# Refining a minibinder against an Idiomarinaceae chaperone

The target is a molecular chaperone from Idiomarinaceae, possibly a single domain of it: MKTTVTAVAAATALMAGAAQAQQKIGVVDMMQIFQELPQREQISQKLQDEFEPRFQEMRQLEQKVQELRQKQERDQSIMSEQEKTQLNRQLEQVVAEAQLKNKALQEDTRRRQAEERNKLLGDVQQAINAIADAEGYDIVLQSNAVAFIKKDADLSDEVVERMKGGQ

The starting design is a 70-residue minibinder: MDDFSATDAFKTFMRIQFLALFPDPESRREALRLLREFERRLDRRGEDDFSASKEIRRAAREVLEELRSD

Structure prediction before any mutation:
């Protein structure tokens, strides 16, 4: 009876702890969420549009280099030494400008892509928090932490729908 | 319209690079597929004088290594 009473008292404390730990646990599959979000394509297009003027600038520099190279190859046998020197200086100037701008463009696109991805991650987290608060979830786990969930504990579709509605 | 200039190559790579930032298997498979096709297009295009294609090719190899190691 003492062992039973002790087990009951410990079970009561565990049951009271289990009543508090009758936690509503949800799960999200971040892989599914990212796969289904329309924002990825929207962000990709936004970034392409953002950089389009710099793409056009690079194309103009590329065309200029090509024009100067063609002039150099076509006319070098009839050019004076002064003309050859001036053409080579002009070519070097355009190439140097193109190299600097190409490097800056690659660095800036990498930074902007990372910023937009991180913002999207934040927006997904906010959607998860909002759903958890509204539906009384105490904990939301990533799917890689669980071997099994019931359908009604899987919040992934609801997160995606909320993200679509917030566009 | 379908001229594969250094600018067009970078625009294409930018989209692939963004897709590769996402860890889901479909994004990874699509990024790998696009990257292999992109590398074939770069090889056909050849070199340019200001190294834009070389820089893009280097960046593409880095993305490919990340995708294959994961």
């Amino acid at each position: 009876m003492k062992t039973t009473v002790t087990a009951v008292a410990a079970a009561t404390a565990l049951m009271a702890g289990a009543a508090q730990a009758q936690q509503k646990i949800g799960v999200v599959d971040m892989m599914q969420i990212f796969q289904e979000l329309p924002q990825r394509e929207q962000i990709s297009q936004k970034l392409q549009d953002e950089f389009e003027p710099r793409f056009q600038e690079m194309r103009q520099l590329e065309q200029k280099v090509q024009e100067l190279r063609q002039k150099q190859e076509r006319d070098q046998s009839i050019m004076s030494e002064q003309e050859k020197t001036q053409l080579n200086r002009q070519l070097e100037q355009v190439v140097a400008e193109a190299q600097l701008k190409n490097k800056a463009l690659q660095e800036d696109t990498r930074r902007r892509q990372a910023e937009e991805r991180n913002k999207l991650l934040g927006d997904v987290q906010q959607a998860i928090n909002a759903i958890a608060d509204a539906e009384g979830y105490d904990i939301v786990l990533q799917s890689n932490a669980v071997a099994f969930i019931k359908k009604d504990a899987d919040l992934s579709d609801e997160v995606v729908e909320r993200m679509k509605g917030g566009q | 319209m379908d001229d594969f200039s250094a600018t067009d190559a970078f625009k294409t790579f930018m989209r692939i690079q963004f897709l590769a930032l996402f860890p889901d298997p479909e994004s990874r498979r699509e990024a790998l597929r696009l990257l292999r096709e992109f590398e074939r297009r770069l090889d056909r295009r050849g070199e340019d004088d200001f190294s834009a294609s070389k820089e893009i090719r280097r960046a593409a190899r880095e993305v490919l290594e990340e995708l294959r190691s994961d």

All structures and binding outcomes here are computer predictions, not measurements.

The binder's first helix lays Phe10, Met14, Phe18 and Leu21 along the target's helices. The following loop, including Phe22 and Asp24, meets target Met31, Phe34 and Arg40, while a later loop sits near target Glu62. Each step is compared with the reference, the best design so far.

## Step 1: M14L/D49A

Binder Met14 rests against target Leu47, Phe51 and Phe55, and Asp49 pairs with target Arg69. With M14L/D49A in place, the target is predicted to be engaged about as well as by the reference, which stays. Leucine keeps most of methionine's contacts. Alanine gives up the salt bridge, which may therefore matter little.

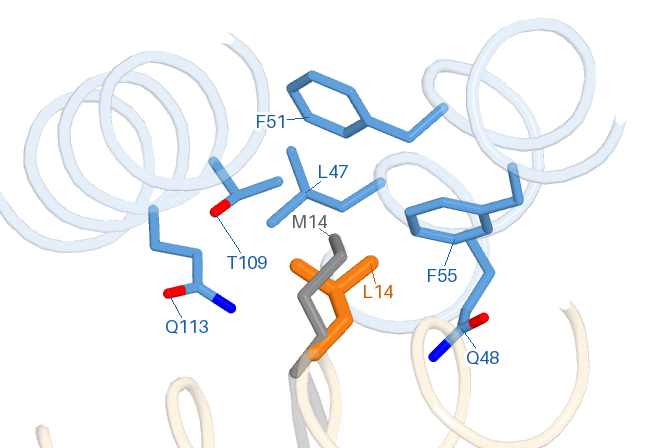
M14L near target Leu47, Phe51 and Phe55, with the old side chain gray, the new one orange and target residues blue. The close-ups each come from a single predicted structure, whose polar contacts are dashed; the description keeps to bonds found in a majority of the models.

## Step 2: F18Y/F22Y

Binder Phe18 touches target Arg40, Ile43, Ser44 and Gln113; Phe22 touches target Phe34, Arg40, Arg117 and Leu120. Predicted affinity following F18Y/F22Y turns out lower, and both are dropped. Tyr18 hydrogen-bonds to the backbone of Arg40 but loses Ile43 and Gln113, while Tyr22 loses Leu120. The added hydroxyls may suit these partly greasy sites poorly.

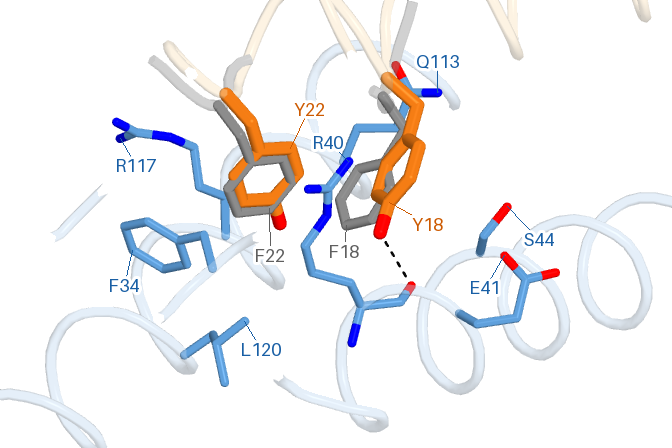
F18Y/F22Y among target Phe34, Arg40, Ser44 and Leu120.

## Step 3: K11R/M14L

Binder Lys11 forms a salt bridge with target Glu52, and it shares target Phe55 with Met14. The predicted verdict on K11R/M14L is beneficial, making this the reference. Arg11 keeps lysine's contacts, and binder Arg15 picks up target Glu41 and Ser44, as it also did in step 1. That earlier tie hints that Arg11 helps, though neither replacement is tested alone.

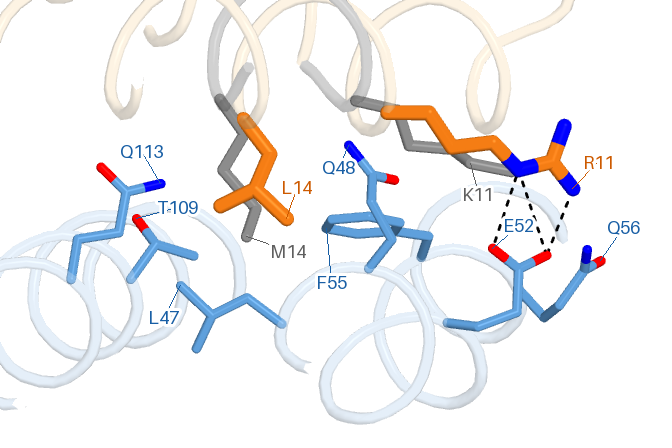
K11R/M14L beside target Leu47, Glu52 and Phe55.

## Step 4: L14D/P23L

Binder Leu14 nestles against target Leu47 and Phe55, and Pro23 against target Met31 and Phe34. The short version for L14D/P23L: much worse predicted binding, so neither is kept. No reliable complex emerges. Burying a charge among hydrophobic residues is probably costly, and removing proline may loosen the loop.

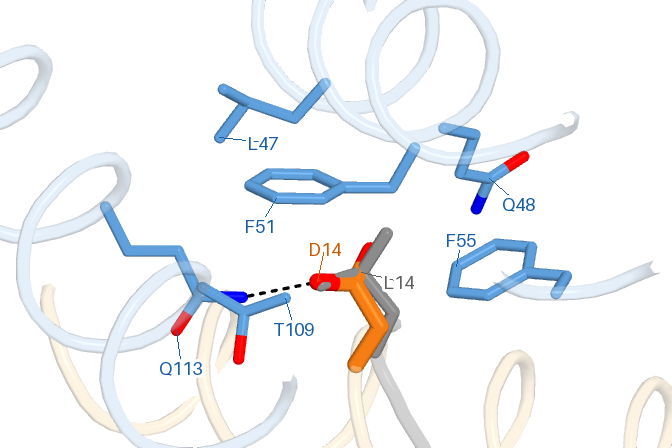
L14D near target Leu47, Phe51 and Phe55.

## Step 5: S51L/E66Q

Binder Ser51 hydrogen-bonds to target Ala98, Gln99 and Asn102, and binder Glu66 pairs with target Arg110. Given S51L/E66Q, the variant is expected to roughly equal the reference, which stands. Leu51 leans on target Glu62 and Ala98, while the new glutamine finds no lasting partner. Added packing may offset the lost polar contacts.

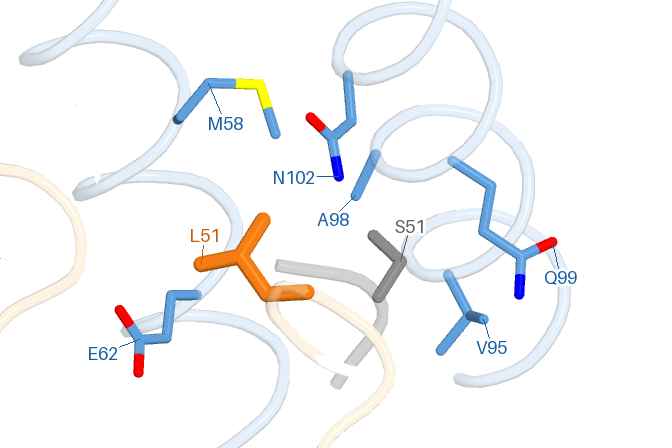
S51L near target Glu62, Ala98 and Asn102.

## Step 6: F18Q/S51W

Binder Phe18 now also reaches target Leu47, and Ser51 retains its hydrogen bonds around target Ala98. With F18Q/S51W in place, modelled binding is weaker, and the pair is discarded. Trp51 touches target Met58 and Ala98. Gln18 bonds to target Arg40 and Ser44 but leaves Ile43 and Leu47, plausibly a poor trade.

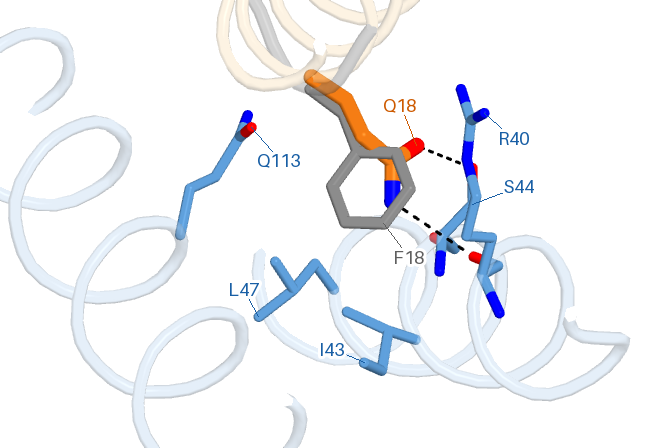
F18Q beside target Arg40, Ile43, Ser44 and Leu47.

## Step 7: A6V/F13L

Binder Ala6 only grazes target Arg59 and Glu62, while Phe13 rests on target Gln106. Computed affinity following A6V/F13L turns out higher, and both are carried forward. Val6 fits against target Met58, Arg59 and Glu62, whereas Leu13 hardly reaches Gln106. Filling space at position 6 is a plausible, unproven explanation.

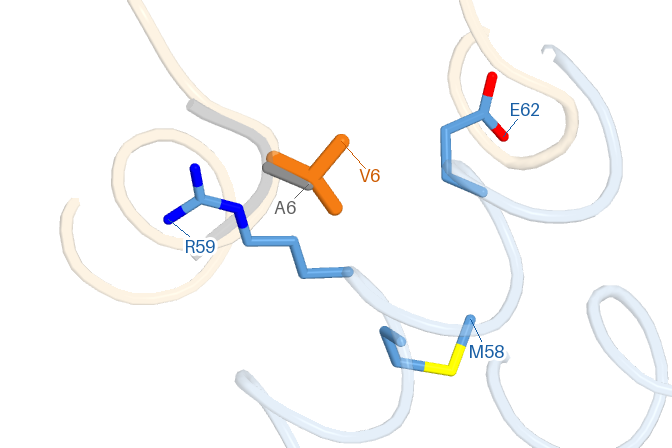
A6V beside target Met58, Arg59 and Glu62.

## Step 8: R11P/L13K

Binder Arg11 pairs with target Glu52, and Leu13 skims target Gln106. The predicted verdict on R11P/L13K is strongly detrimental, so the reference holds. Lys13 gains a hydrogen bond to Gln106, but the salt bridge disappears and binder Val6 and Thr7 lose contacts. Proline, lacking a backbone NH, probably disturbs the helix.

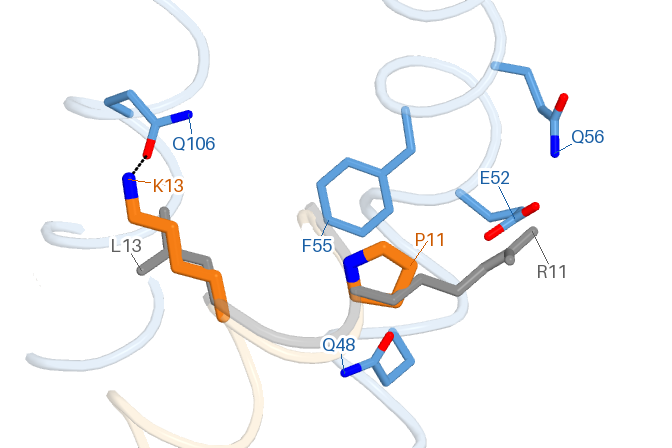
R11P/L13K near target Glu52, Phe55 and Gln106.

## Step 9: R15G/D24E

Binder Arg15 engages target Glu41 and Ser44; Asp24 pairs with target Arg40 and touches Met31 and Gln35. The short version for R15G/D24E: binding is predicted to be far weaker, and neither is retained. Glu24 preserves its salt bridge but loses Gln35. Gly15 forfeits both of arginine's partners and may also destabilize the helix.

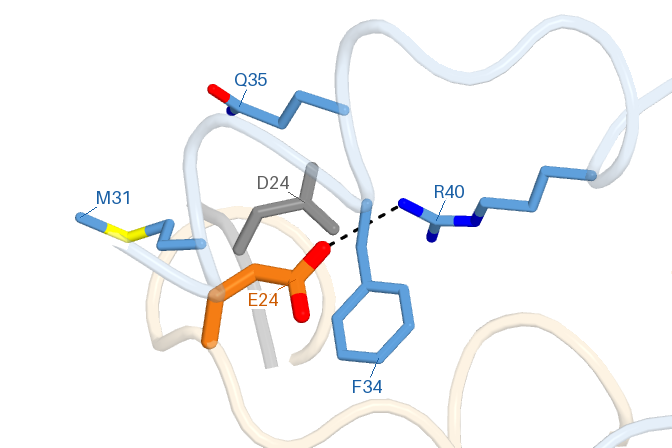
D24E near target Met31, Gln35 and Arg40.

## Step 10: L13H/F22Y

Binder Leu13 is marginal to target Gln106, while Phe22 sits between target Phe34 and Leu120. Given L13H/F22Y, the variant is expected to fall short of the reference and is set aside. His13 hydrogen-bonds to Gln106, but Tyr22 again misses Leu120, and binder Phe18 loses some packing. Suspicion falls on the tyrosine, shared with step 2.

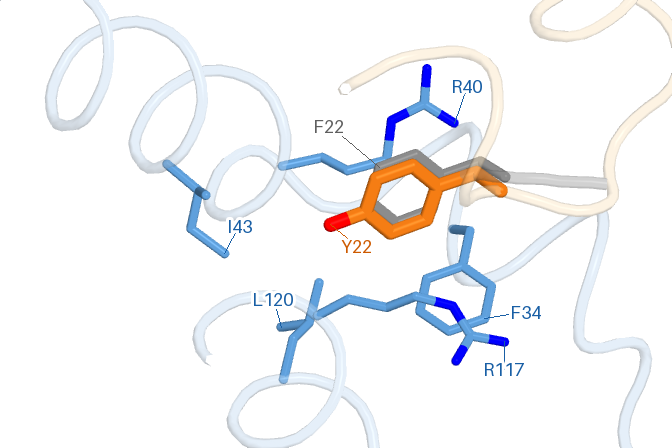
F22Y among target Phe34, Arg40, Arg117 and Leu120.

## Step 11: R11F/F18E

Binder Arg11 bridges to target Glu52, and Phe18 covers target Ile43 and Leu47. With R11F/F18E in place, the target is predicted to be held less well, so the reference remains. Phe11 still touches target Phe55 but cannot form a salt bridge, and Glu18 contacts only target Ser44. Either loss could explain the decline.

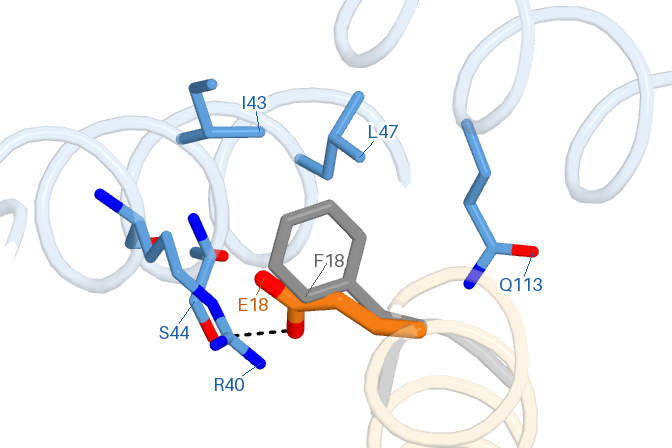
F18E near target Ile43, Ser44 and Leu47.

## Step 12: L21R/F22L

Binder Leu21 lies against target Gln113 and Arg117, next to Phe22 with its hold on target Phe34 and Leu120. Predicted affinity following L21R/F22L is lower, and both are dropped. Arg21 approaches target Arg110, probably causing repulsion. Leu22 retains only target Arg40, suggesting it is too small for this site.

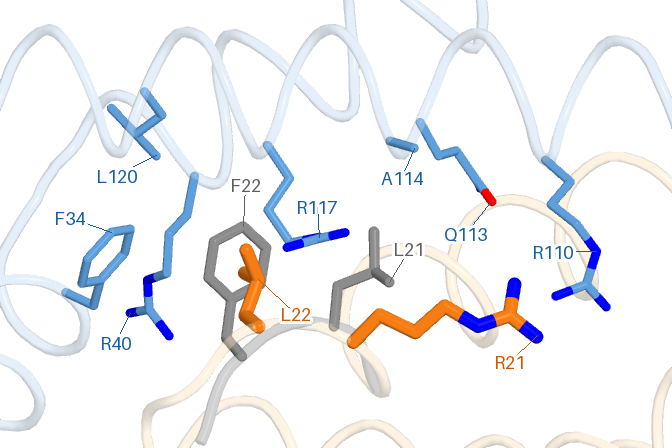
L21R/F22L near target Phe34, Arg40, Arg110 and Arg117.

## Step 13: R11F/D24S

Binder Arg11 and Asp24 pair with target Glu52 and Arg40, respectively. The computed verdict on R11F/D24S is severely detrimental, leaving the reference unchanged. The complex cannot be modelled reliably. Neither new side chain can form a salt bridge, and the smaller setback with R11F in step 11 hints that Asp24 matters.

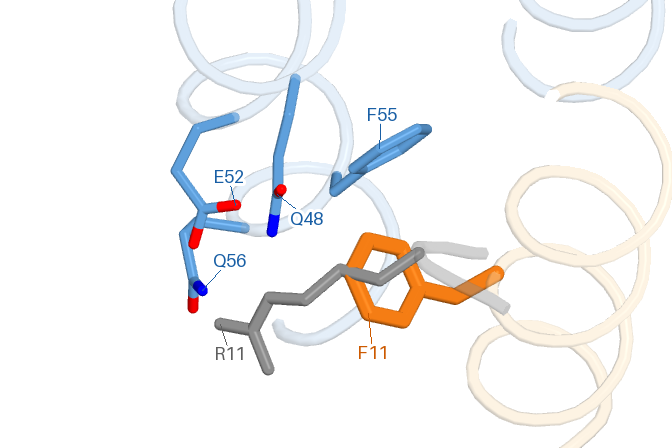
R11F near target Gln48, Glu52 and Phe55.

## Step 14: F18Y/D24N

Binder Phe18 and Asp24 both meet target Arg40, through packing and charge respectively. The short version for F18Y/D24N: much poorer modelled binding, so neither stays. Tyr18 loses target Leu47, Asn24 touches only target Met31, and binder Pro23 loses its contacts. Since asparagine resembles aspartate in shape, the missing charge may be important.

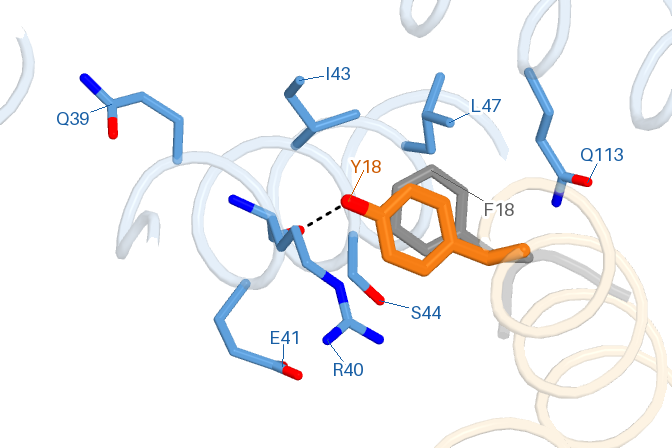
F18Y beside target Arg40, Ile43 and Leu47.

## Step 15: D49A/A52I

Binder Asp49 now only brushes target Glu62 and Gln66, and Ala52 touches target Asn102. Given D49A/A52I, the variant is expected to surpass the reference, and it takes over. Ile52 spreads across target Ala98, Gln99 and Asn102, and its backbone bonds to target Glu62. Ala49 makes little contact, so the larger isoleucine is the likelier contributor.

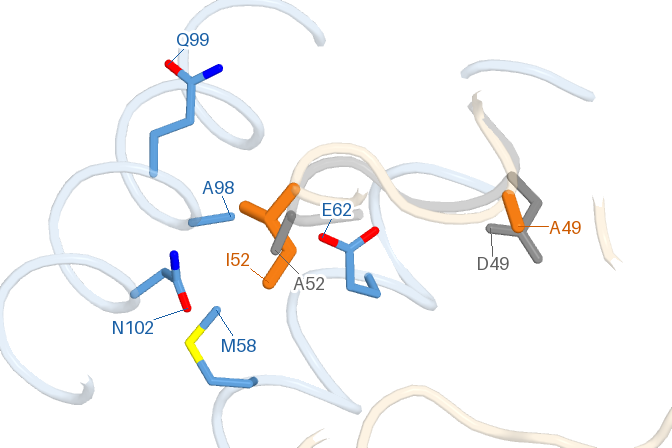
D49A/A52I near target Glu62, Ala98, Gln99 and Asn102.

## Step 16: F18L/E62R

Binder Phe18 spans target Arg40, Ile43, Ser44, Leu47 and Gln113, while the binder's own Glu62 has no stable partner. With F18L/E62R in place, predicted binding is about equal, and the reference stays. Leu18 keeps all those contacts except Arg40, suggesting that hydrophobicity matters more here than a ring. Arg62 nears target Arg110 without an evident penalty.

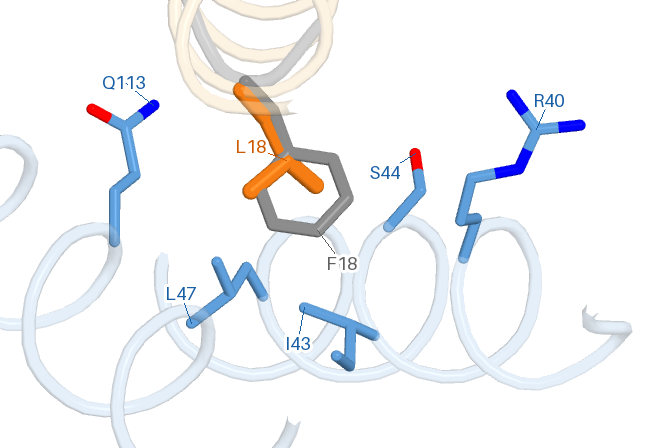
F18L among target Ile43, Ser44, Leu47 and Gln113.

## The final design

The best design comes from step 15. It carries A6V/K11R/F13L/M14L/D49A/A52I and is predicted to bind far better than the start, with a confidently modelled interface.

Its sequence is: MDDFSVTDAFRTLLRIQFLALFPDPESRREALRLLREFERRLDRRGEDAFSISKEIRRAAREVLEELRSD

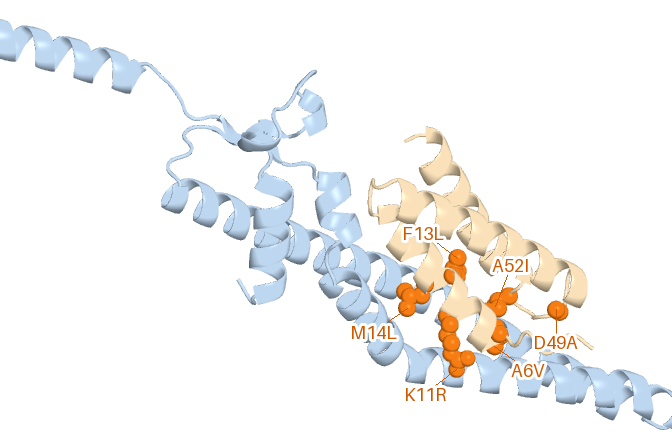
The final complex, with the target pale blue, the binder pale orange and side chains that differ from the start as orange spheres.

## What this target wants

Because the replacements came in pairs, preferences at single positions are inferences. The predictions favor a hydrophobic helix face: leucine or methionine at binder position 14 and phenylalanine or leucine at 18, covering target Ile43, Leu47 and Phe55. Phe10 lies along the same face but was never varied. Phenylalanine is preferred at 22, against target Phe34 and Leu120.

Around this core, they favor complementary charges, with binder Arg11 facing target Glu52, Arg15 facing Glu41 and Asp24 facing Arg40. At the edges, binder Val6 and Ile52 add packing, while positions 49 and 51 appear more forgiving.

The predictions argue against charge at binder position 14, polar side chains at 18, tyrosine or leucine at 22, arginine at 21, proline or glycine within the first helix, and loss of the negative charge at 24. On this surface, a new hydrogen bond seldom seems to repay lost hydrophobic packing.